# Mutating a nanobody against an AsnC/Lrp ligand binding domain protein

The target is a transcription regulator AsnC/Lrp ligand binding domain-containing protein from unclassified Thermoplasmata, and the binder is a nanobody of 115 residues.

Target sequence: MVFAYVLISTKNSYEHEVAGKLSRLDEVVDVEPLLVEETALADPFFEDYALIVKIKADNSKILKKIVDDKIHTIYGVEKTKVASRPKF

Starting nanobody: EVQLVESGGGLVQTGDSLRLSCAASGSNVSLDRTAWFRQAPGKQRELVARVLTKDVTDYADFAKVRFTISRDTAKQTVYLQMSSLRPEDTAVYYCAVNQDGRIYWGQGTQVTVSS

A model of the two together, with the target as the first chain:
């Protein structure tokens, strides 16, 4: 069992709909918005990513398939990136 | 307001290690959203490593294996441990902090890696 965080960018105004669809996936543990305030349109720190999602998978190969086949295919998702913890 | 001062840069050889430091000052500074960026001559500033939420980190592909971002909250300091340095790592390295939706930048520290 492995966990990973995935950064999600969405089409304009699709953040809520995408978050809802992500939260219904069995593999999704948690979904959080990245923006601190609702009025912040762009945060250069996060680039165009709007959501971070924690997912679980049996191994890293299955984790990649979940991202590619179940997350990236949600209408309104534009980009995904797997974030990682520090190795030390 | 937040002030950031980078240090630890210098001239090193291919294969060397360096640890960069970023000392933060100001009232109520949080290091939960902090990053290192770099800019080589003639290139755009690019992300090296960032802390997003609590303990979630993200690295550029070139940094995933060789670089580690860390923090010492007692010293209000952010670190970038760089190992196996290559000439293409030559750049000015900037630390950044996102405090309450506002980005603060240091003035940068030069890292030069000779072949």
């Amino acid at each position: 069992m492995v966990f990973a965080y995935v950064l999600i960018s969405t089409k304009n105004s699709y953040e809520h709909e995408v978050a809802g669809k992500l939260s219904r996936l069995d593999e999704v543990v948690d979904v959080e918005p990245l923006l601190v305030e609702e009025t912040a349109l762009a945060d250069p720190f996060f680039e165009d990513y709007a959501l971070i999602v924690k997912i679980k998978a049996d191994n890293s190969k299955i984790l990649k398939k979940i991202v590619d086949d179940k997350i990236h295919t949600i209408y309104g998702v534009e980009k995904t990136k797997v974030a990682s913890r520090p190795k030390f | 307001e937040v002030q950031l001062v980078e240090s630890g840069g210098g001239l090193v050889q291919t294969g060397d290690s360096l640890r960069l430091s970023c000392a933060a000052s100001g009232s109520n500074v949080s290091l939960d959203r902090t990053a290192w960026f770099r800019q080589a001559p003639g290139k755009q500033r690019e992300l090296v490593a960032r802390v997003l939420t609590k303990d979630v980190t993200d690295y550029a592909d070139f940094a995933k294996v060789r670089f580690t971002i860390s923090r010492d909250t007692a010293k209000q300091t952010v670190y970038l441990q760089m190992s196996s340095l290559r000439p293409e790592d030559t750049a000015v390295y900037y630390c950044a902090v996102n405090q309450d939706g506002r980005i603060y930048w240091g003035q940068g520290t030069q890292v030069t890696v000779s072949s």

Every structure and outcome here is computed, and none comes from a measurement. Numbering runs sequentially along each chain and follows no antibody scheme.

The site on the target includes a helical patch, P44, F45 and F46, flanked by the acidic loop residues D43 and E47. Strands contribute Y5, L7, E32, I52 and K81, and another loop adds A83, S84 and R85. In the starting nanobody, all three binding loops (CDRs) touch the helical patch, while CDR2 also covers the strands and the S84 loop.

## R to K at position 50 and T to M at position 57

Here two CDR2 mutations are examined together, and predicted binding is diminished. The binder's R50 hydrogen-bonds to the backbone of target F45 and forms a salt bridge with target E47, while its T57 pairs backbone to backbone with target S84.

The variant cannot be placed reliably on the target. Lysine keeps the charge but may lack the reach and bonding geometry of arginine, although the methionine could also be responsible. Neither is kept.

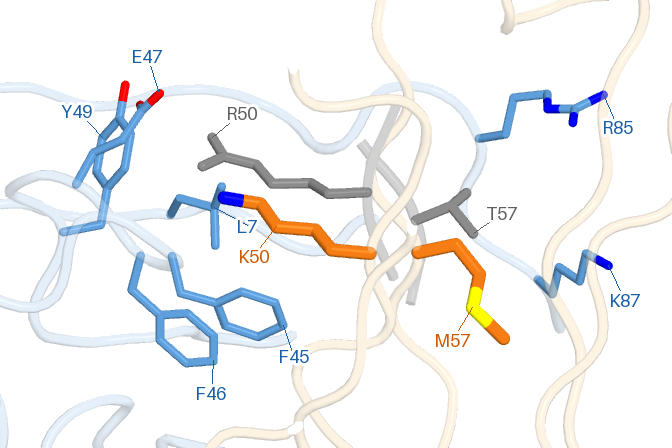
R to K at position 50 and T to M at position 57 near target F45, E47 and R85, with old side chains gray, new ones orange and target residues blue. Throughout, dashed lines are the polar contacts of just the one model drawn; some don't hold up in repeat predictions, and the text doesn't count them.

## D to I at position 58

This CDR2 mutation is predicted to leave the nanobody less able to bind. Binder D58 rests against target K81 and A83 and forms a salt bridge with the lysine. Isoleucine cannot pair with a charge, which plausibly explains the loss, though its own contacts are uncertain. The aspartate stays.

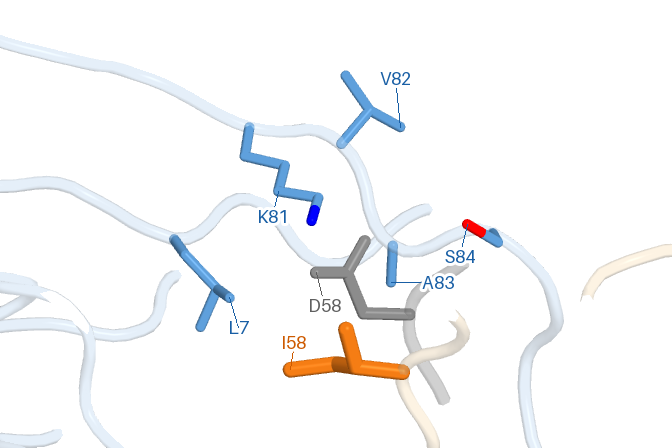
D to I at position 58, with target K81, A83 and S84.

## T to Y at position 57

Compared with the best design so far, the variant with Y57 shows about the same predicted affinity. The hydrogen bond from binder T57 to target S84 uses only backbone atoms, so a different side chain might preserve it. No dependable model of the complex confirms this, and the starting design is retained.

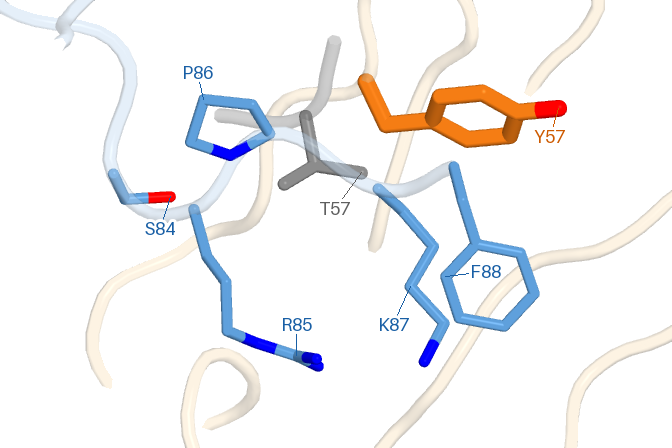
T to Y at position 57, beside target S84, R85 and P86.

## A to G at position 35 and N to S at position 98

In the calculations, this pair appears to boost binding. In CDR1, A35 lies against target F45, which G35 only grazes. In CDR3, S98 gives up the hydrogen bond from N98 to target D43, but touches target F46 as well as F45.

Elsewhere, binder F37 and A96 gain contact with target F45, and binder L52 with target L34. Smaller side chains may let the aromatic patch settle closer, but neither mutation can be credited alone. Both are carried forward.

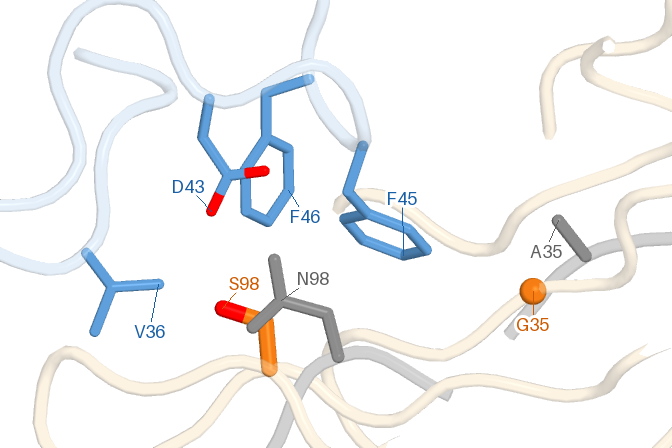
A to G at position 35 and N to S at position 98, with target D43, F45 and F46.

## R to Y at position 50 and G to Q at position 101

Here mutations in CDR2 and CDR3 are combined, and modelled binding is greatly diminished. Binder R50 engages target F45 and E47, whereas binder G101 merely brushes target E37 and T39. The variant has no trustworthy binding geometry. Loss of the arginine's charge and hydrogen bond is the likelier cause, and both mutations are dropped.

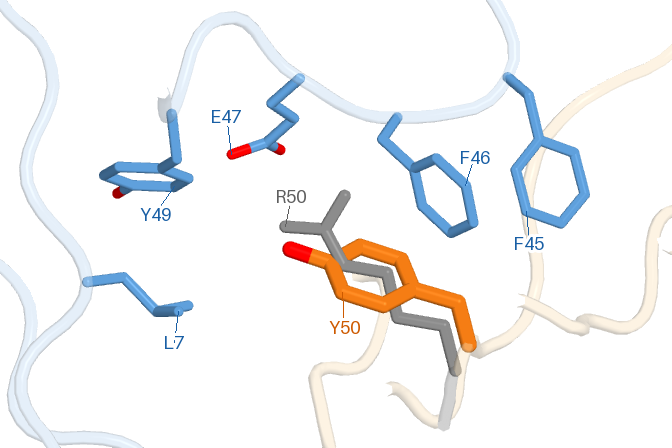
R to Y at position 50, with target F45, F46 and E47.

## I to T at position 103

This CDR3 mutation is expected to leave the nanobody better able to bind. Binder I103 lies against target D43 and F45, placing a hydrocarbon beside a carboxylate. T103 hydrogen-bonds to that aspartate and touches target F46, so a small, partly polar side chain seems to suit this boundary between charged and aromatic surface.

Binder R33 also gains a hydrogen bond to the backbone of target F46 and a salt bridge with target E47, while binder L52 loses contact with target L34 and F46. T103 joins G35 and S98 in the best design so far.

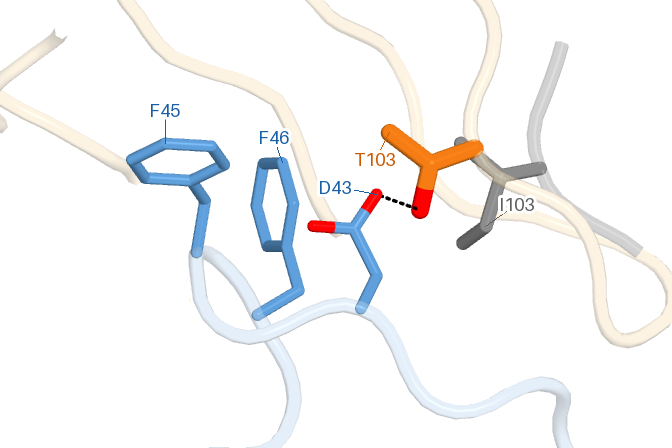
I to T at position 103, with target D43, F45 and F46.

## V to I at position 56 and A to G at position 96

Relative to the best design so far, this variant shows a loss of predicted affinity. In CDR2, I56 touches target Y5 and I52 just as V56 does. In CDR3, G96 lacks the methyl group that meets target F46 and scarcely reaches target F45.

The nanobody shifts, and its R33 loses both polar links. The missing methyl may remove support, or the larger isoleucine may displace CDR2. Neither mutation is kept.

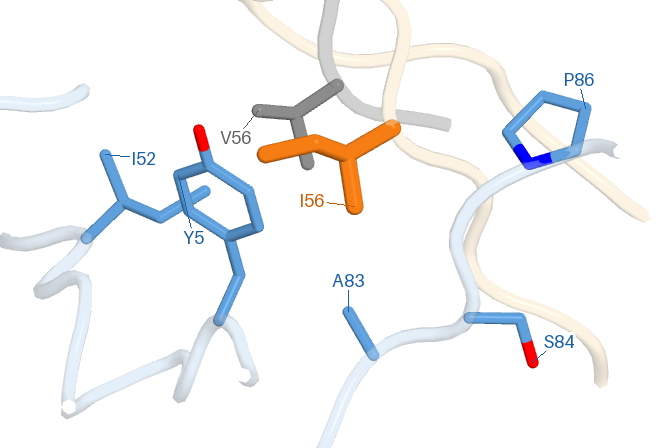
V to I at position 56, with target Y5 and I52.

## S to F at position 98 and T to A at position 103

By prediction, these CDR3 mutations appear to compromise binding. Binder F98 touches target F46, as serine already does. Binder A103 stays against target D43 but cannot hydrogen-bond to it. Binder K54 gains contact with target Y5, while binder R33 loses its bonds to target F46 and E47. Either the added bulk or the missing hydroxyl could be the cost, and the pair is discarded.

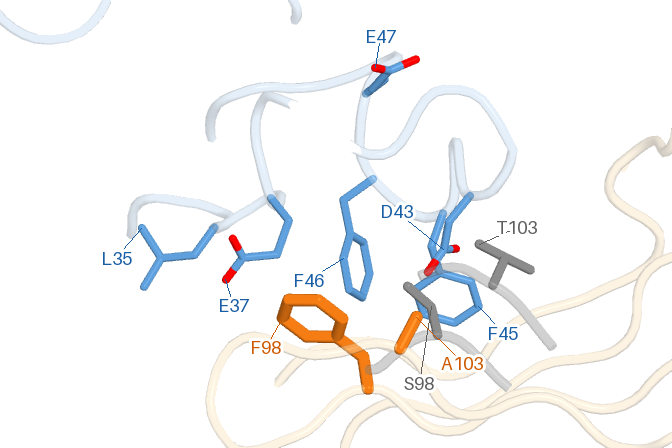
S to F at position 98 and T to A at position 103, with target D43, F46 and E47.

## R to Y at positions 33 and 50

Here two arginines become tyrosines, and predicted binding falls sharply. In the best design so far, binder R33 bonds to the backbone of target F46 and pairs with target E47, and binder R50 does likewise with target F45 and D48. No reliable complex emerges for the variant. Removing two positive charges from an acidic surface is probably costly, and both arginines stay.

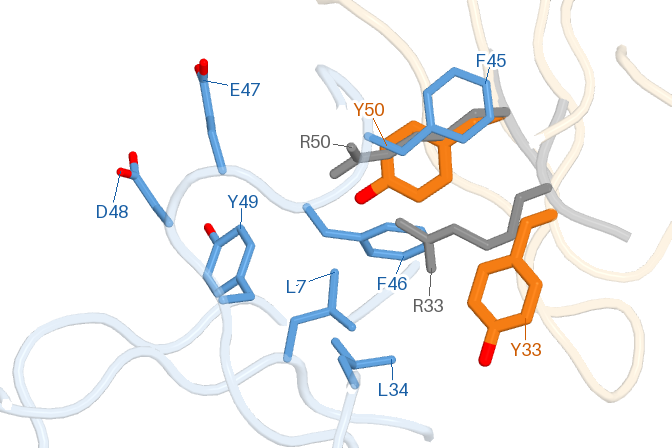
R to Y at positions 33 and 50, with target F45, F46, E47 and D48.

## R to L at position 50 and G to T at position 101

This variant is predicted to be far less able to bind, and it is set aside. Leucine offers neither the salt bridge nor the hydrogen bond of the binder's R50 side chain. Binder G101 only skims target A40 and L41, so position 50 is the stronger suspect, though the new contacts cannot be assigned.

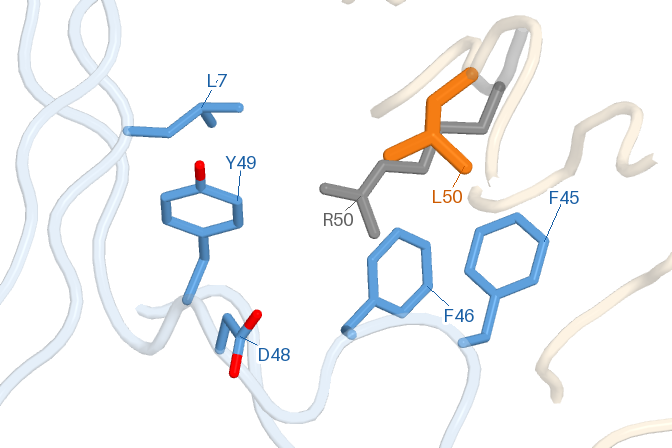
R to L at position 50, with target F45, F46 and D48.

## R to L at position 50 alone

Against the best design so far, the binder carrying L50 shows a large loss of computed affinity. Its placement is again uncertain, but this mutation is clearly sufficient without any change at position 101. A hydrophobic side chain apparently cannot replace the arginine's bonds to target D48 and the F45 backbone. Binder R50 is retained.

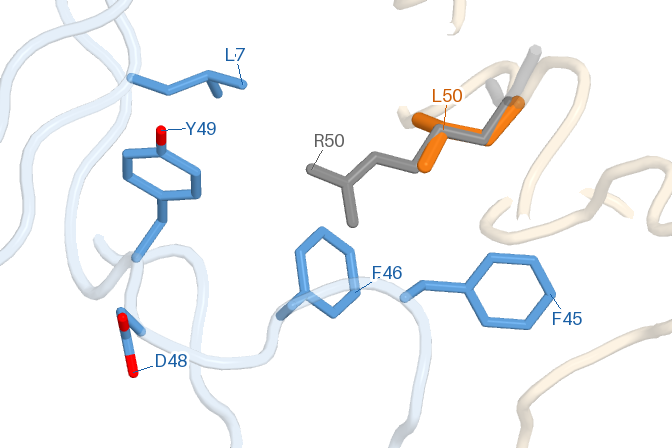
The single mutation R to L at position 50, among target L7, F45, D48 and Y49.

## Y to E at position 59

In the models, this CDR2 mutation appears to weaken binding. Binder E59 keeps the tyrosine's backbone hydrogen bond to target K81 and adds a bond to target S84. However, the nanobody moves, its R33 loses both polar links, and its F37 leaves target F46. The local gain seems to be outweighed by losses elsewhere, and the tyrosine stays.

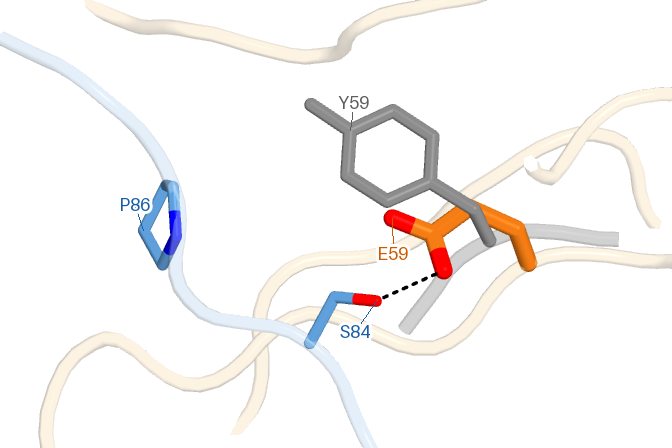
Y to E at position 59, with target S84 and P86.

## D to Y at position 55 and S to G at position 98

Here CDR2 gains a ring while CDR3 loses a side chain, and predicted binding is much diminished. Binder D55 has only marginal contact with target R85, and binder S98 rests on target F46. Without a credible model of the variant, these contacts do not explain so large a loss. Both mutations are dropped.

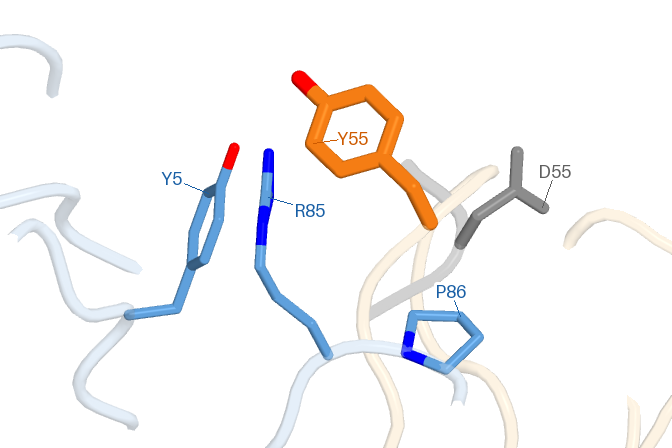
D to Y at position 55, with target Y5, R85 and P86.

## R to S at position 50 and G to N at position 101

This pair is expected to leave the nanobody far less able to bind, and it is not kept. Serine is short and uncharged, so it is unlikely to span target F45 and D48 as binder R50 does. That fits the leucine result, although the variant's contacts are unresolved and binder N101 may contribute.

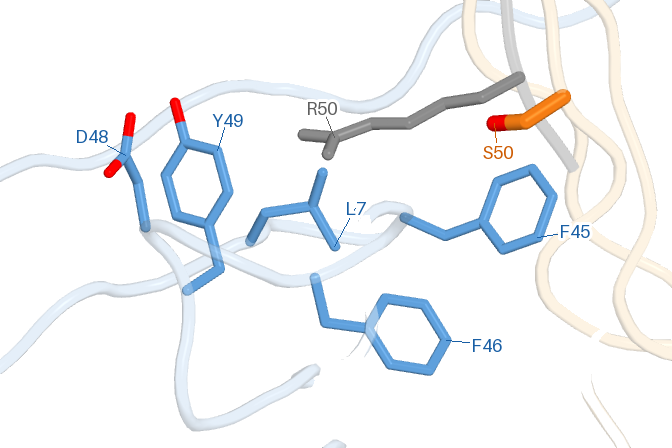
R to S at position 50, with target F45, F46 and D48.

## G to S at position 101

Compared with the best design so far, the S101 variant shows essentially no change in predicted affinity. Glycine lightly touches target A40 and L41, and serine is similarly peripheral to target E37, T39 and A40. This edge of the interface seems to tolerate a small side chain without benefiting from it. The glycine remains.

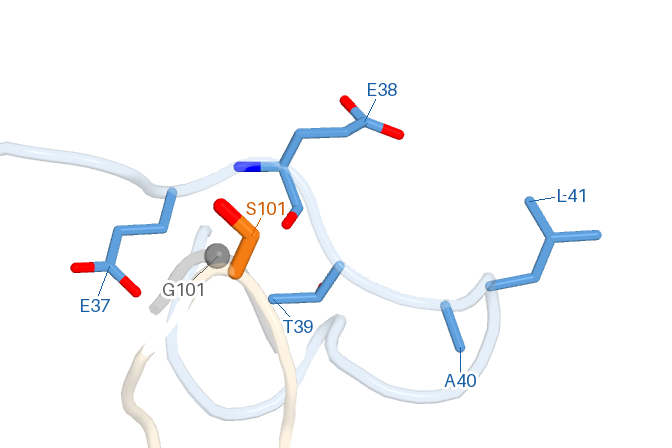
G to S at position 101, near target E37, T39, A40 and L41.

## S to G at position 98 alone

According to the predictions, this mutation appears to compromise binding. Binder S98 sits against target F46, whereas G98 makes only a glancing contact with target F45. Binder R33 loses its salt bridge, and binder T103 its packing against target D43. A side chain here may help hold neighbouring contacts in place, and the mutation is not carried forward.

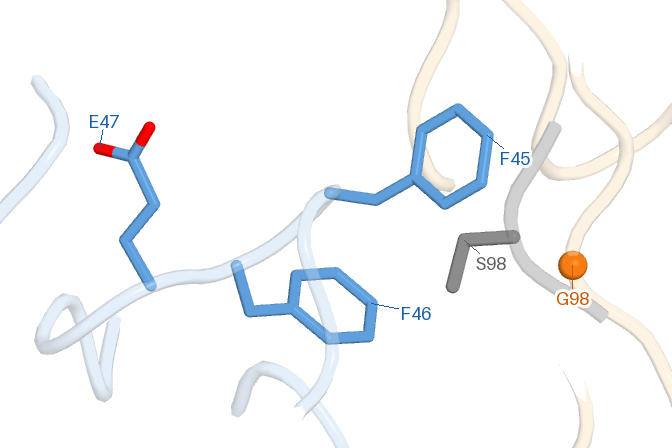
S to G at position 98, with target F45, F46 and E47.

## S to N at position 98

Here the starting asparagine is restored, and predicted binding is greatly enhanced. Where binder S98 touches target F46, N98 meets both F45 and F46 and hydrogen-bonds to target D43.

The nanobody shifts so that its R33 and R50 lie against target F45, and R50 takes over the salt bridge to target E47 from R33. Binder N98 and T103 now both bond to target D43, which may explain the gain. The earlier improvement with S98 came alongside G35 and before T103, so it does not show that serine itself is preferred. N98 is kept.

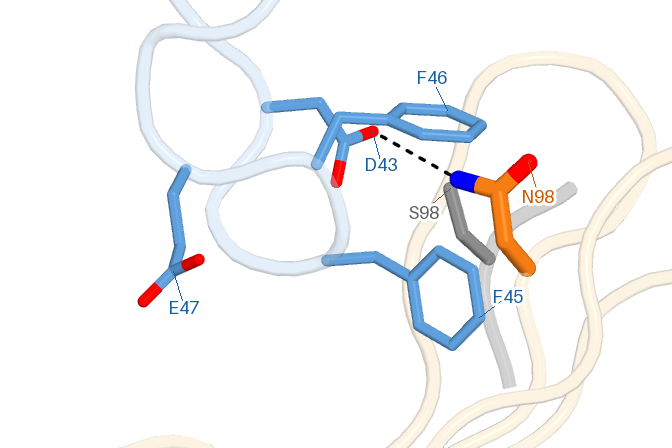
S to N at position 98, with target D43, F45, F46 and E47.

## The final design

Best sequence overall: EVQLVESGGGLVQTGDSLRLSCAASGSNVSLDRTGWFRQAPGKQRELVARVLTKDVTDYADFAKVRFTISRDTAKQTVYLQMSSLRPEDTAVYYCAVNQDGRTYWGQGTQVTVSS

It differs from the start by A to G at position 35 and I to T at position 103. It is predicted to bind far better than the starting nanobody, and its interface is modelled with moderate confidence.

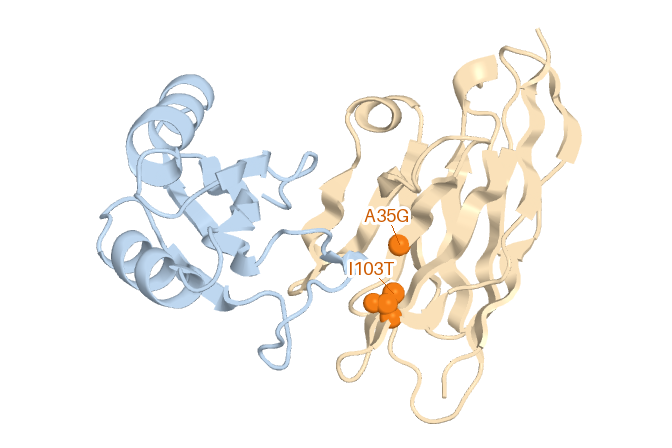
The final complex, with the target pale blue, the binder pale orange and the changed positions, 35 and 103, as orange spheres.

## What this target wants from a binder

The predictions favor a binder that surrounds target F45 and F46 while satisfying the acids beside them. Arginine at binder position 50 is the clearest preference, supplying a salt bridge, packing and a hydrogen bond to the target backbone. Asparagine at 98 and threonine at 103 provide compact hydrogen-bond donors for target D43. Glycine at 35 accompanies the gains, though it is never tested alone, and binder R33, F37 and A96 complete the packing.

Along CDR2, the models favor aspartate at 58 opposite target K81 and tyrosine over glutamate at 59. The binder's hydrophobic L52 and V56 cover target L7, Y5 and I52. Binder position 57 tolerates tyrosine and 101 tolerates serine, with no evident benefit.

The predictions argue against replacing binder R50, making position 58 hydrophobic or stripping position 98 to glycine. They also suggest judging any new hydrogen bond by what happens across the whole interface.